The target was a DUF1636 domain-containing protein from Alphaproteobacteria.

Target sequence: MILSICTRCRDGQENILVKRGGRRFAEALMRRITAGKSLVVRGVHCMSQCKRPCVVSFMSANSFTYSFGDLDPEDAEHIDAVIEFTGLYGESNEGFVLRDQRPKPLQAGILGRYPPLETNSDLVSNLSQFVGPN

Starting minibinder: GKVSPEDMVKALEEPNAILVAFNYTTENGYYIFAFYNFKTGKSSYSISEGATEEDRKELLEKFEEAIEEAKKELAQ

All structures and changes in binding described here were predicted by computation, and none was confirmed by measurement.

The first mutant was Ala17Ser + Val20Leu. Binder Ala17, in a loop, grazed target Val41 and Arg42, while Val20, in the first strand, grazed target Ser38 and Leu39. Our model estimated that the pair left binding about the same, so the starting design remained the parent, the best design so far. Both new side chains stayed at the fringe of the interface, which probably explained their tolerance.

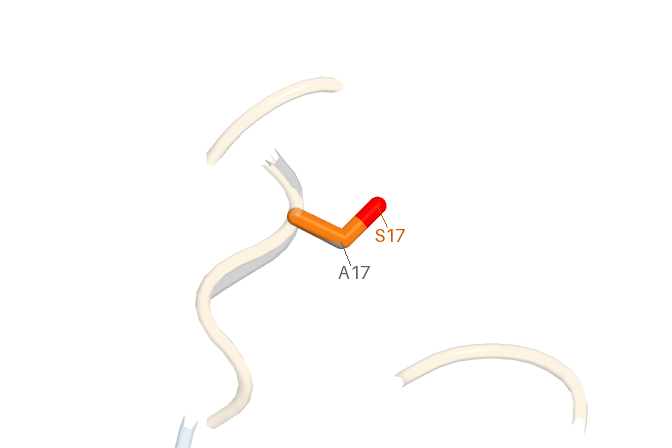
Ala17Ser, with no target residue near enough to draw; close-ups show the old side chain in gray, the new one in orange and target residues in blue. Only one of the repeated predictions is pictured each time, with dashes for its possible hydrogen bonds; some don't hold up in repeat predictions, and the text doesn't count them.

Leu12Trp altered the first helix, where leucine packed against target Val41 and Arg42 and made a backbone hydrogen bond with Gly43. This mutant had far lower predicted affinity than the parent. No reliable bound arrangement emerged, so the cause was uncertain, but the large indole ring may not have fitted the space that leucine occupied.

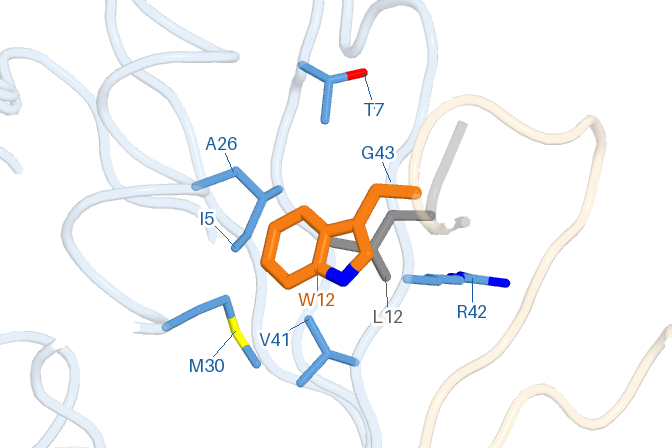
Leu12Trp among target Thr7, Ala26, Met30, Val41, Arg42 and Gly43.

Ile18Val shortened a loop residue that only brushed target Val40, Val41 and Arg42. If tested, it would be expected to come out level with the parent, and it was not kept. Valine brushed the same residues, suggesting that the missing methyl group had contributed little.

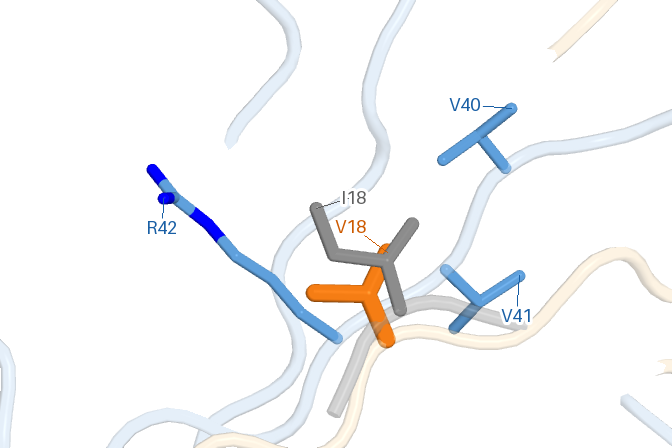
Ile18Val beside target Val40, Val41 and Arg42.

Glu13Gly + Ala21Ile changed both the first helix and the first strand. Glu13 formed a salt bridge with target Arg23 and a hydrogen bond with Thr7, and the backbone of Ala21 paired with target Leu39. Our model estimated that the combination diminished binding. Gly13 made no lasting contact, whereas Ile21 kept the pairing and added packing against target Met30, Ile33 and Val41. Binder Phe33, however, lost its contact with Met30. Either the missing polar interactions or crowding by isoleucine could have been responsible.

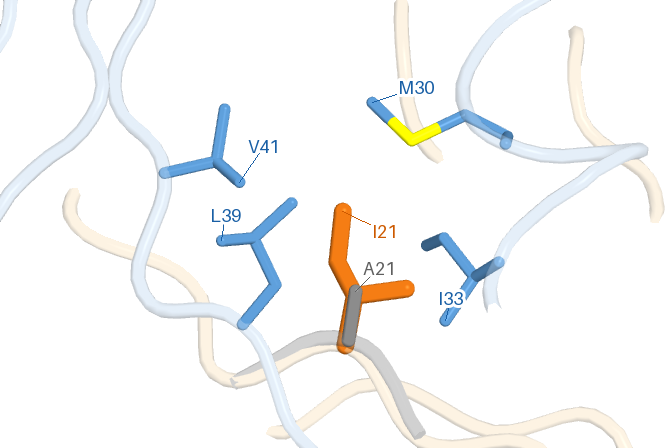
Ala21Ile with target Met30, Ile33, Leu39 and Val41.

Met8Gln replaced a first-helix methionine that rested on target Met30. Predicted affinity was lower than the parent's. Glutamine still reached Met30, but binder Leu12 lost its backbone bond to target Gly43, and other contacts along the helix loosened. A polar amide was probably a poor neighbor for the nonpolar target side chain.

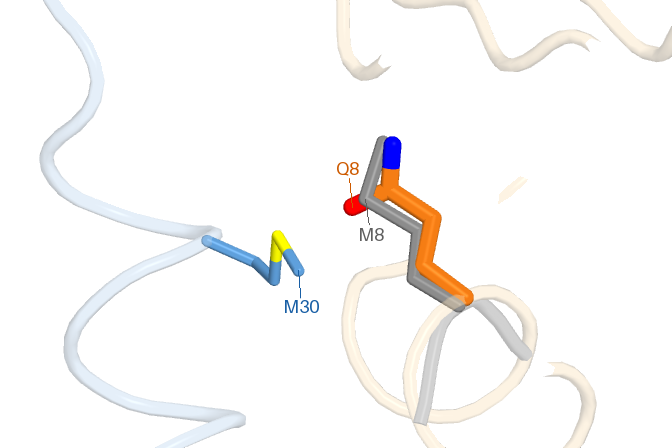
Met8Gln next to target Met30.

Met8Asp put a negative charge in place of the same methionine against target Met30. In a test, this mutant would be expected to fall far behind the parent. The model could not place it on the target with confidence. Removing water from a carboxylate is costlier than removing it from an amide, which may explain why aspartate fared worse than glutamine.

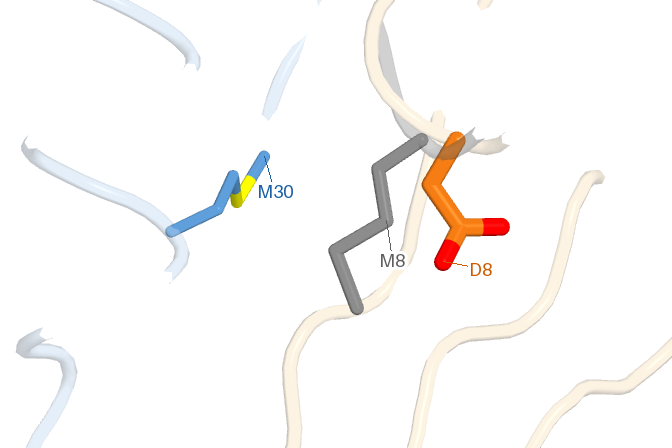
Met8Asp next to target Met30.

Glu73Leu changed a second-helix residue that hydrogen-bonded to the backbone of target Met1. Our model estimated essentially no change in binding, and the parent was retained. Leucine gave up the hydrogen bond and packed against Met1 instead, so this edge of the interface appeared to accept either kind of contact.

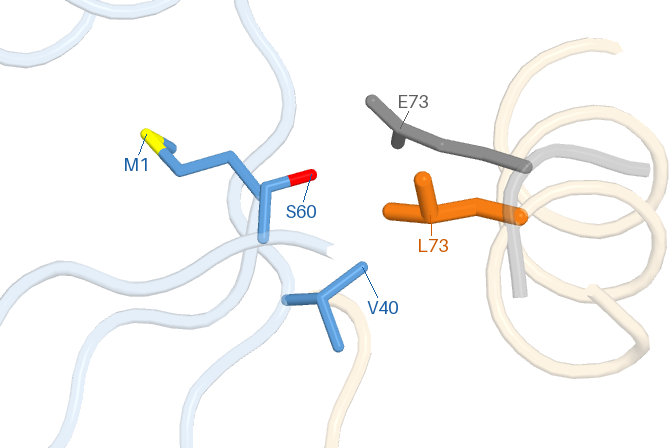
Glu73Leu near target Met1, Val40 and Ser60.

Met8Gly + Asn23Arg came next. Met8 lay against target Met30, while Asn23, in the first strand, packed on target Ile33 and hydrogen-bonded to its backbone. The mutant had higher predicted affinity and became the new parent. Binder Arg23 preserved both interactions with Ile33, reached target Ala35 and added a backbone hydrogen bond with Gly36. Gly8 hardly touched target Met30, but binder Leu12 and Phe35 now packed against it. Glycine may have made room for them without introducing a polar side chain, and arginine may have secured the target's loop. Neither mutation was tried alone, so the credit could not be divided.

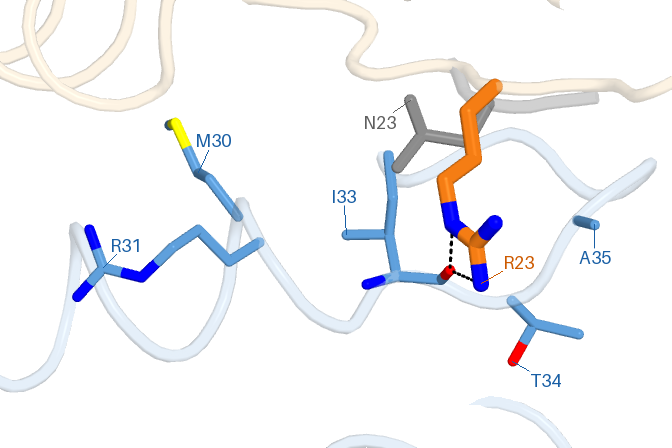
Asn23Arg with target Met30, Arg31, Ile33, Thr34 and Ala35.

Leu19Met, made on this new parent, altered a strand residue whose backbone paired with target Val41. If tested, it would be expected to come out behind the parent. Methionine kept the pairing and even added side-chain packing on Val41, so the contacts did not explain the decline. The flexible, unbranched chain may have filled the site less well than leucine.

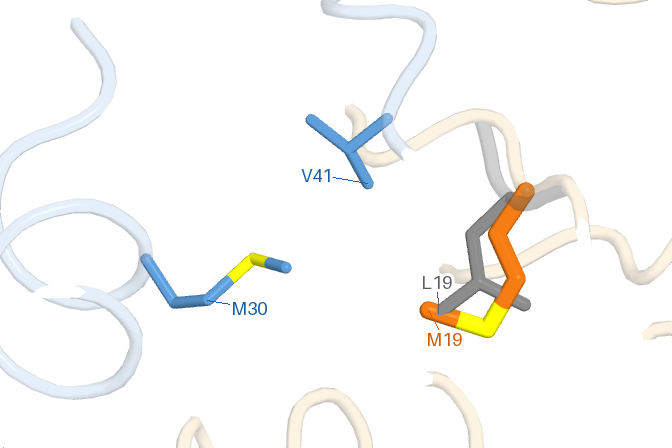
Leu19Met beside target Met30 and Val41.

Leu19Ser placed a small polar residue at the same position, paired with target Val41. Our model estimated that it greatly diminished binding. The backbone bond survived, and neighboring residues gained contacts. Leucine's nonpolar bulk therefore seemed to matter in itself, perhaps by supporting the binder's fold beneath the interface.

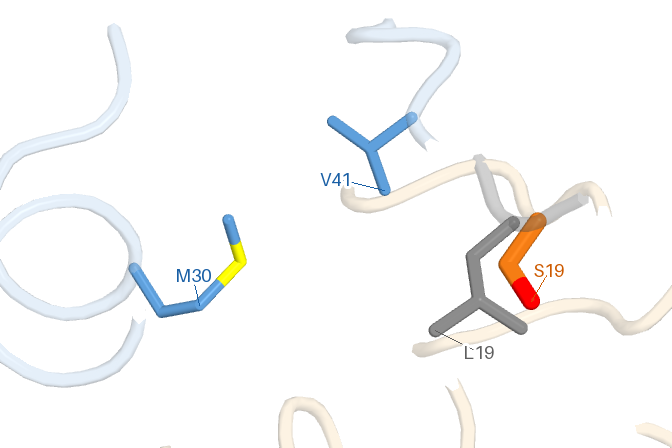
Leu19Ser beside target Met30 and Val41.

Phe35Met changed a second-strand residue whose ring packed on target Met30. The mutant's computed affinity was lower than the parent's. Binder Met35 held no persistent contact with the target. Aromatic rings pack well against methionine's sulfur and methyl group, and a flexible chain apparently could not supply the same surface.

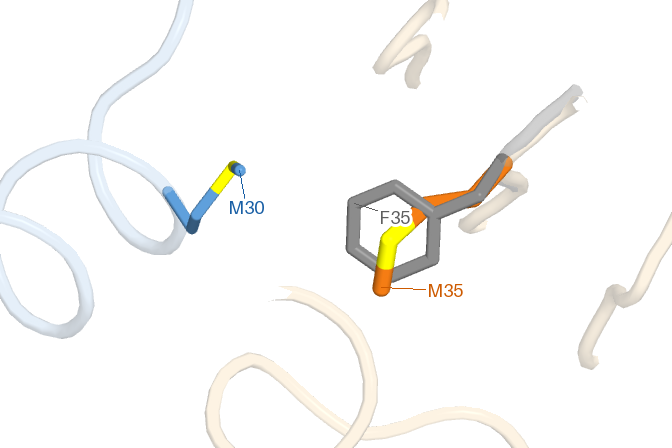
Phe35Met near target Met30.

Phe35Tyr added a hydroxyl to that same ring beside target Met30. A test would be expected to place it behind the parent. Tyrosine still packed on Met30, so an aromatic contact alone was evidently insufficient. The hydroxyl may have been cramped, or left without a hydrogen-bonding partner in nonpolar surroundings.

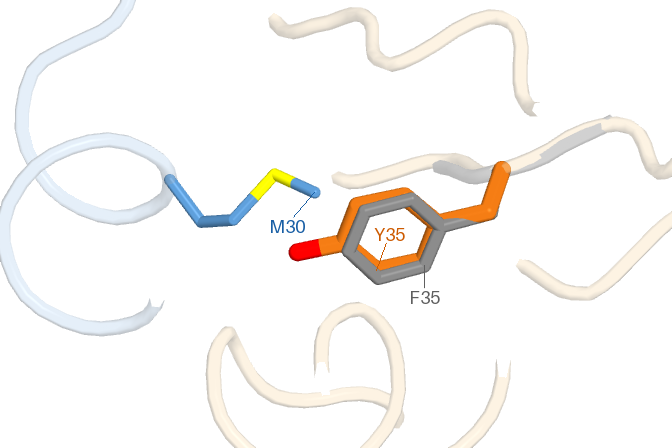
Phe35Tyr near target Met30.

Pro5Gly + Phe22Leu reduced two side chains. Pro5, early in the first helix, packed against target Glu27, Met30 and Arg31, and Phe22 lay across target Gly36, Lys37 and Ser38. Our model estimated a large loss of binding. Gly5 merely grazed Met30, Leu22 retained only Ser38, and binder Glu6 no longer packed on target Glu27. Reduced coverage of both the target's helix and its loop was the likely cause, although each mutation's share was unknown.

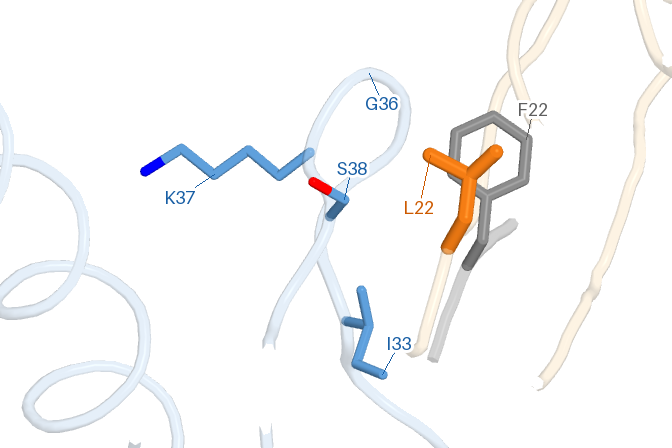
Phe22Leu with target Ile33, Gly36, Lys37 and Ser38.

Leu12Phe returned to the leucine that now sat among target Met30, Val41 and Arg42. Predicted affinity was far below the parent's. Phenylalanine kept those contacts and also reached target Thr7 and Ala26, but binder Glu6 lost contact with target Glu27, and Val9 shifted from target Ala26 toward Arg31. As may have happened with tryptophan, the ring probably displaced the helix. Touching more of the target did not mean fitting it better.

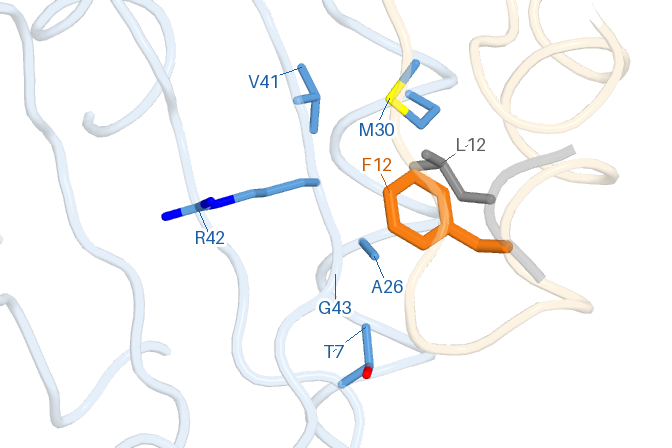
Leu12Phe, with the old binder laid onto the new pose, among target Thr7, Ala26, Met30, Val41, Arg42 and Gly43.

Ala70Gly removed a methyl group from the second helix, where alanine made only glancing contact with target Val40. If tested, it would be expected to come out ahead, and it became the parent. Glycine itself hardly touched the target, but binder Ala66 and Glu69 now packed on target Ser38, and the Ala66 backbone hydrogen-bonded to it. Binder Phe22 lost its contact with Ser38, and Glu73 its bond to target Met1. Although glycine usually destabilizes helices, here it probably let the helix settle closer to the target.

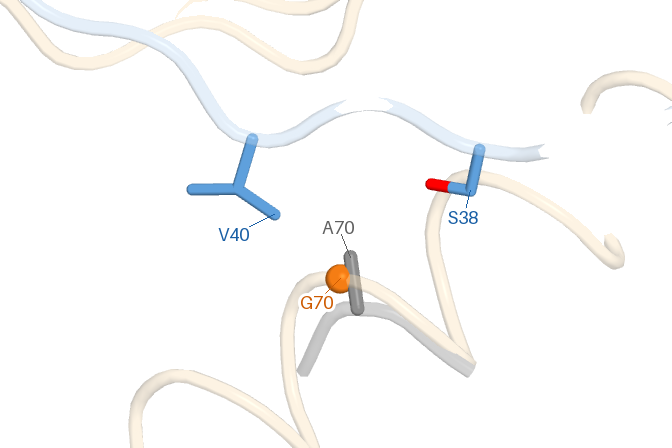
Ala70Gly facing target Ser38 and Val40.

Leu19Ile + Ala66Met was built on that parent. Leu19 paired with target Val41, and Ala66 made the new packing contact and hydrogen bond with target Ser38. Our model estimated that the pair weakened binding. Ile19 kept its backbone bond and packed on Val41, while Met66 touched Ser38 without the hydrogen bond. Binder Phe22 also slipped off target Gly36 and Lys37. Methionine may have pushed the helix away, or isoleucine's different branching may have fitted poorly; the two effects were not separated.

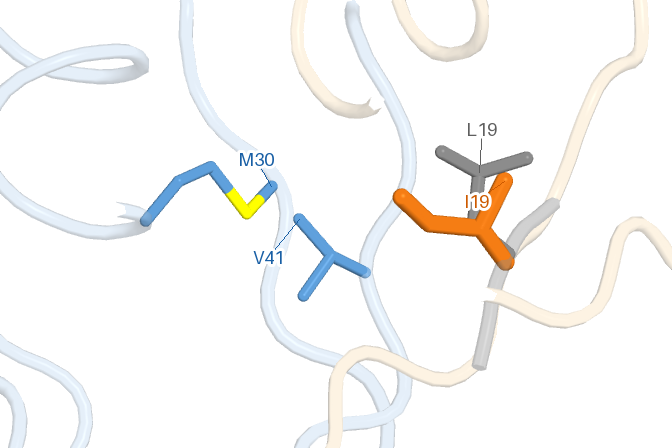
Leu19Ile beside target Met30 and Val41.

Ala11Glu added a charge at a first-helix position with no sustained target contact. Predicted affinity was similar to the parent's, and the mutation was not carried forward. Glutamate did not engage the target either, and presumably remained exposed to water, where a charge costs little.

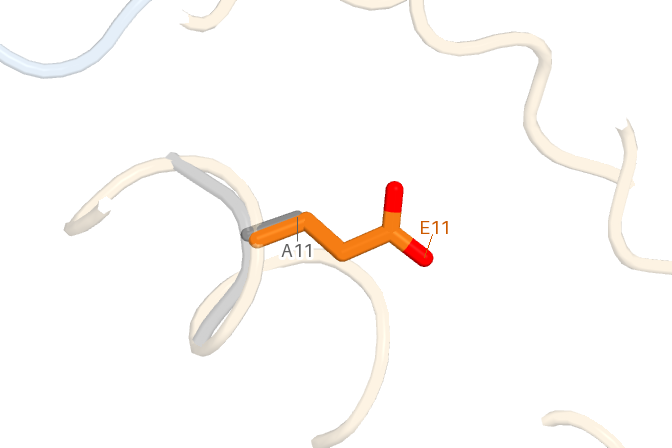
Ala11Glu, with no target residue near enough to draw.

Glu6Tyr + Gly70Tyr introduced a ring into each helix. Glu6 formed a salt bridge with target Arg31 and packed against the like-charged Glu27, while Gly70 lay just off target Ser38 and Val40. If tested, the mutant would be expected to trail the parent by a wide margin. No dependable binding arrangement was found. Tyrosine at position 70 may have blocked the close approach that glycine allowed, but loss of the salt bridge could also have contributed.

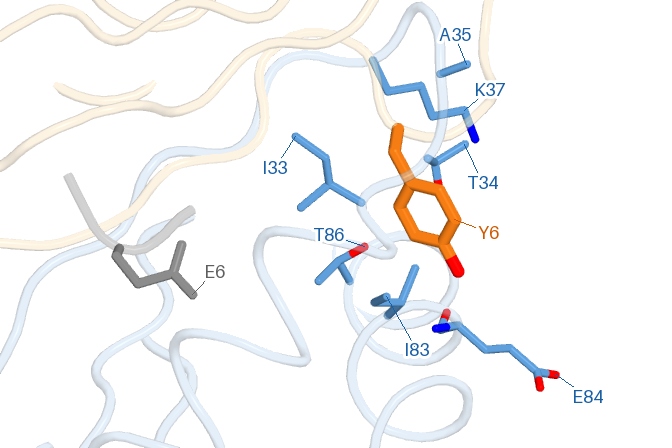
Glu6Tyr, with the mutant laid onto the parent's pose, and target Ile33, Thr34, Ala35, Lys37, Ile83, Glu84 and Thr86.

Leu19Phe enlarged the strand residue paired with target Val41. Our model estimated that it sharply diminished binding. Phenylalanine kept the backbone bond and packed on target Met30 and Val41, but binder Arg23 lost its hydrogen bond to target Ile33, and Glu6 and Phe22 each lost packing. The ring probably wedged the surfaces out of alignment. Together with the other replacements here, this suggested a site that needed leucine's particular size and shape.

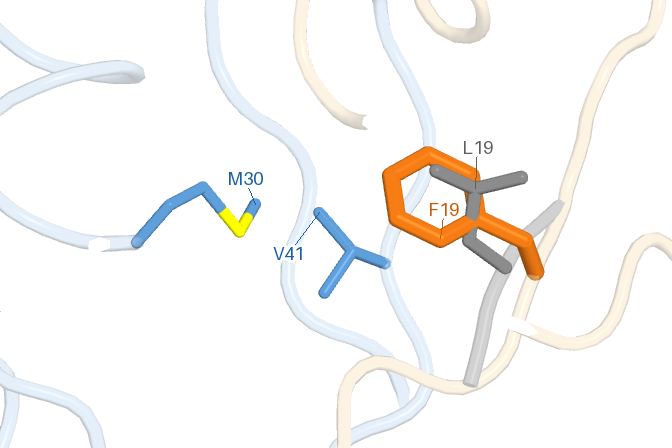
Leu19Phe beside target Met30 and Val41.

The best design overall carried Met8Gly + Asn23Arg + Ala70Gly. It was predicted to bind far better than the starting design, with a confidently modelled interface.

Final minibinder: GKVSPEDGVKALEEPNAILVAFRYTTENGYYIFAFYNFKTGKSSYSISEGATEEDRKELLEKFEEAIEEGKKELAQ

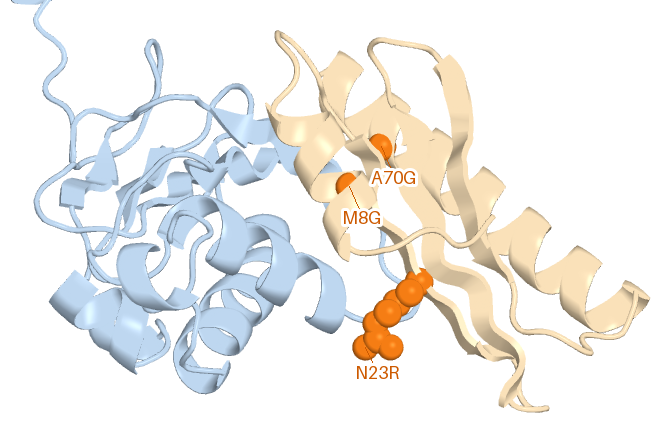
The final complex, with the target in pale blue, the binder in pale orange and side chains that differ from the start as orange spheres.

The predictions favored a binder that paired its first strand with the target's, through backbone bonds from Leu19 to target Val41 and from Ala21 to target Leu39, and surrounded target Met30 with the nonpolar side chains of Pro5, Leu12, Phe33 and Phe35. Leucine was preferred at binder positions 12 and 19, and phenylalanine at 35. The best design also covered the target loop from Ile33 to Lys37 with Phe22, Arg23 and Tyr24, and kept salt bridges from Glu6 to target Arg31 and from Glu13 to target Arg23, though these features were never tested singly. Small residues suited the points of close approach: glycine at 70 and, in the company of binder Arg23, at 8.

The predictions tolerated the changes tried at peripheral binder positions 11, 17, 18, 20 and 73. They disfavored polar side chains at 8 and 19, a hydroxyl on the ring at 35, and aromatic bulk at 12 or 19, even when that bulk added contacts with the target.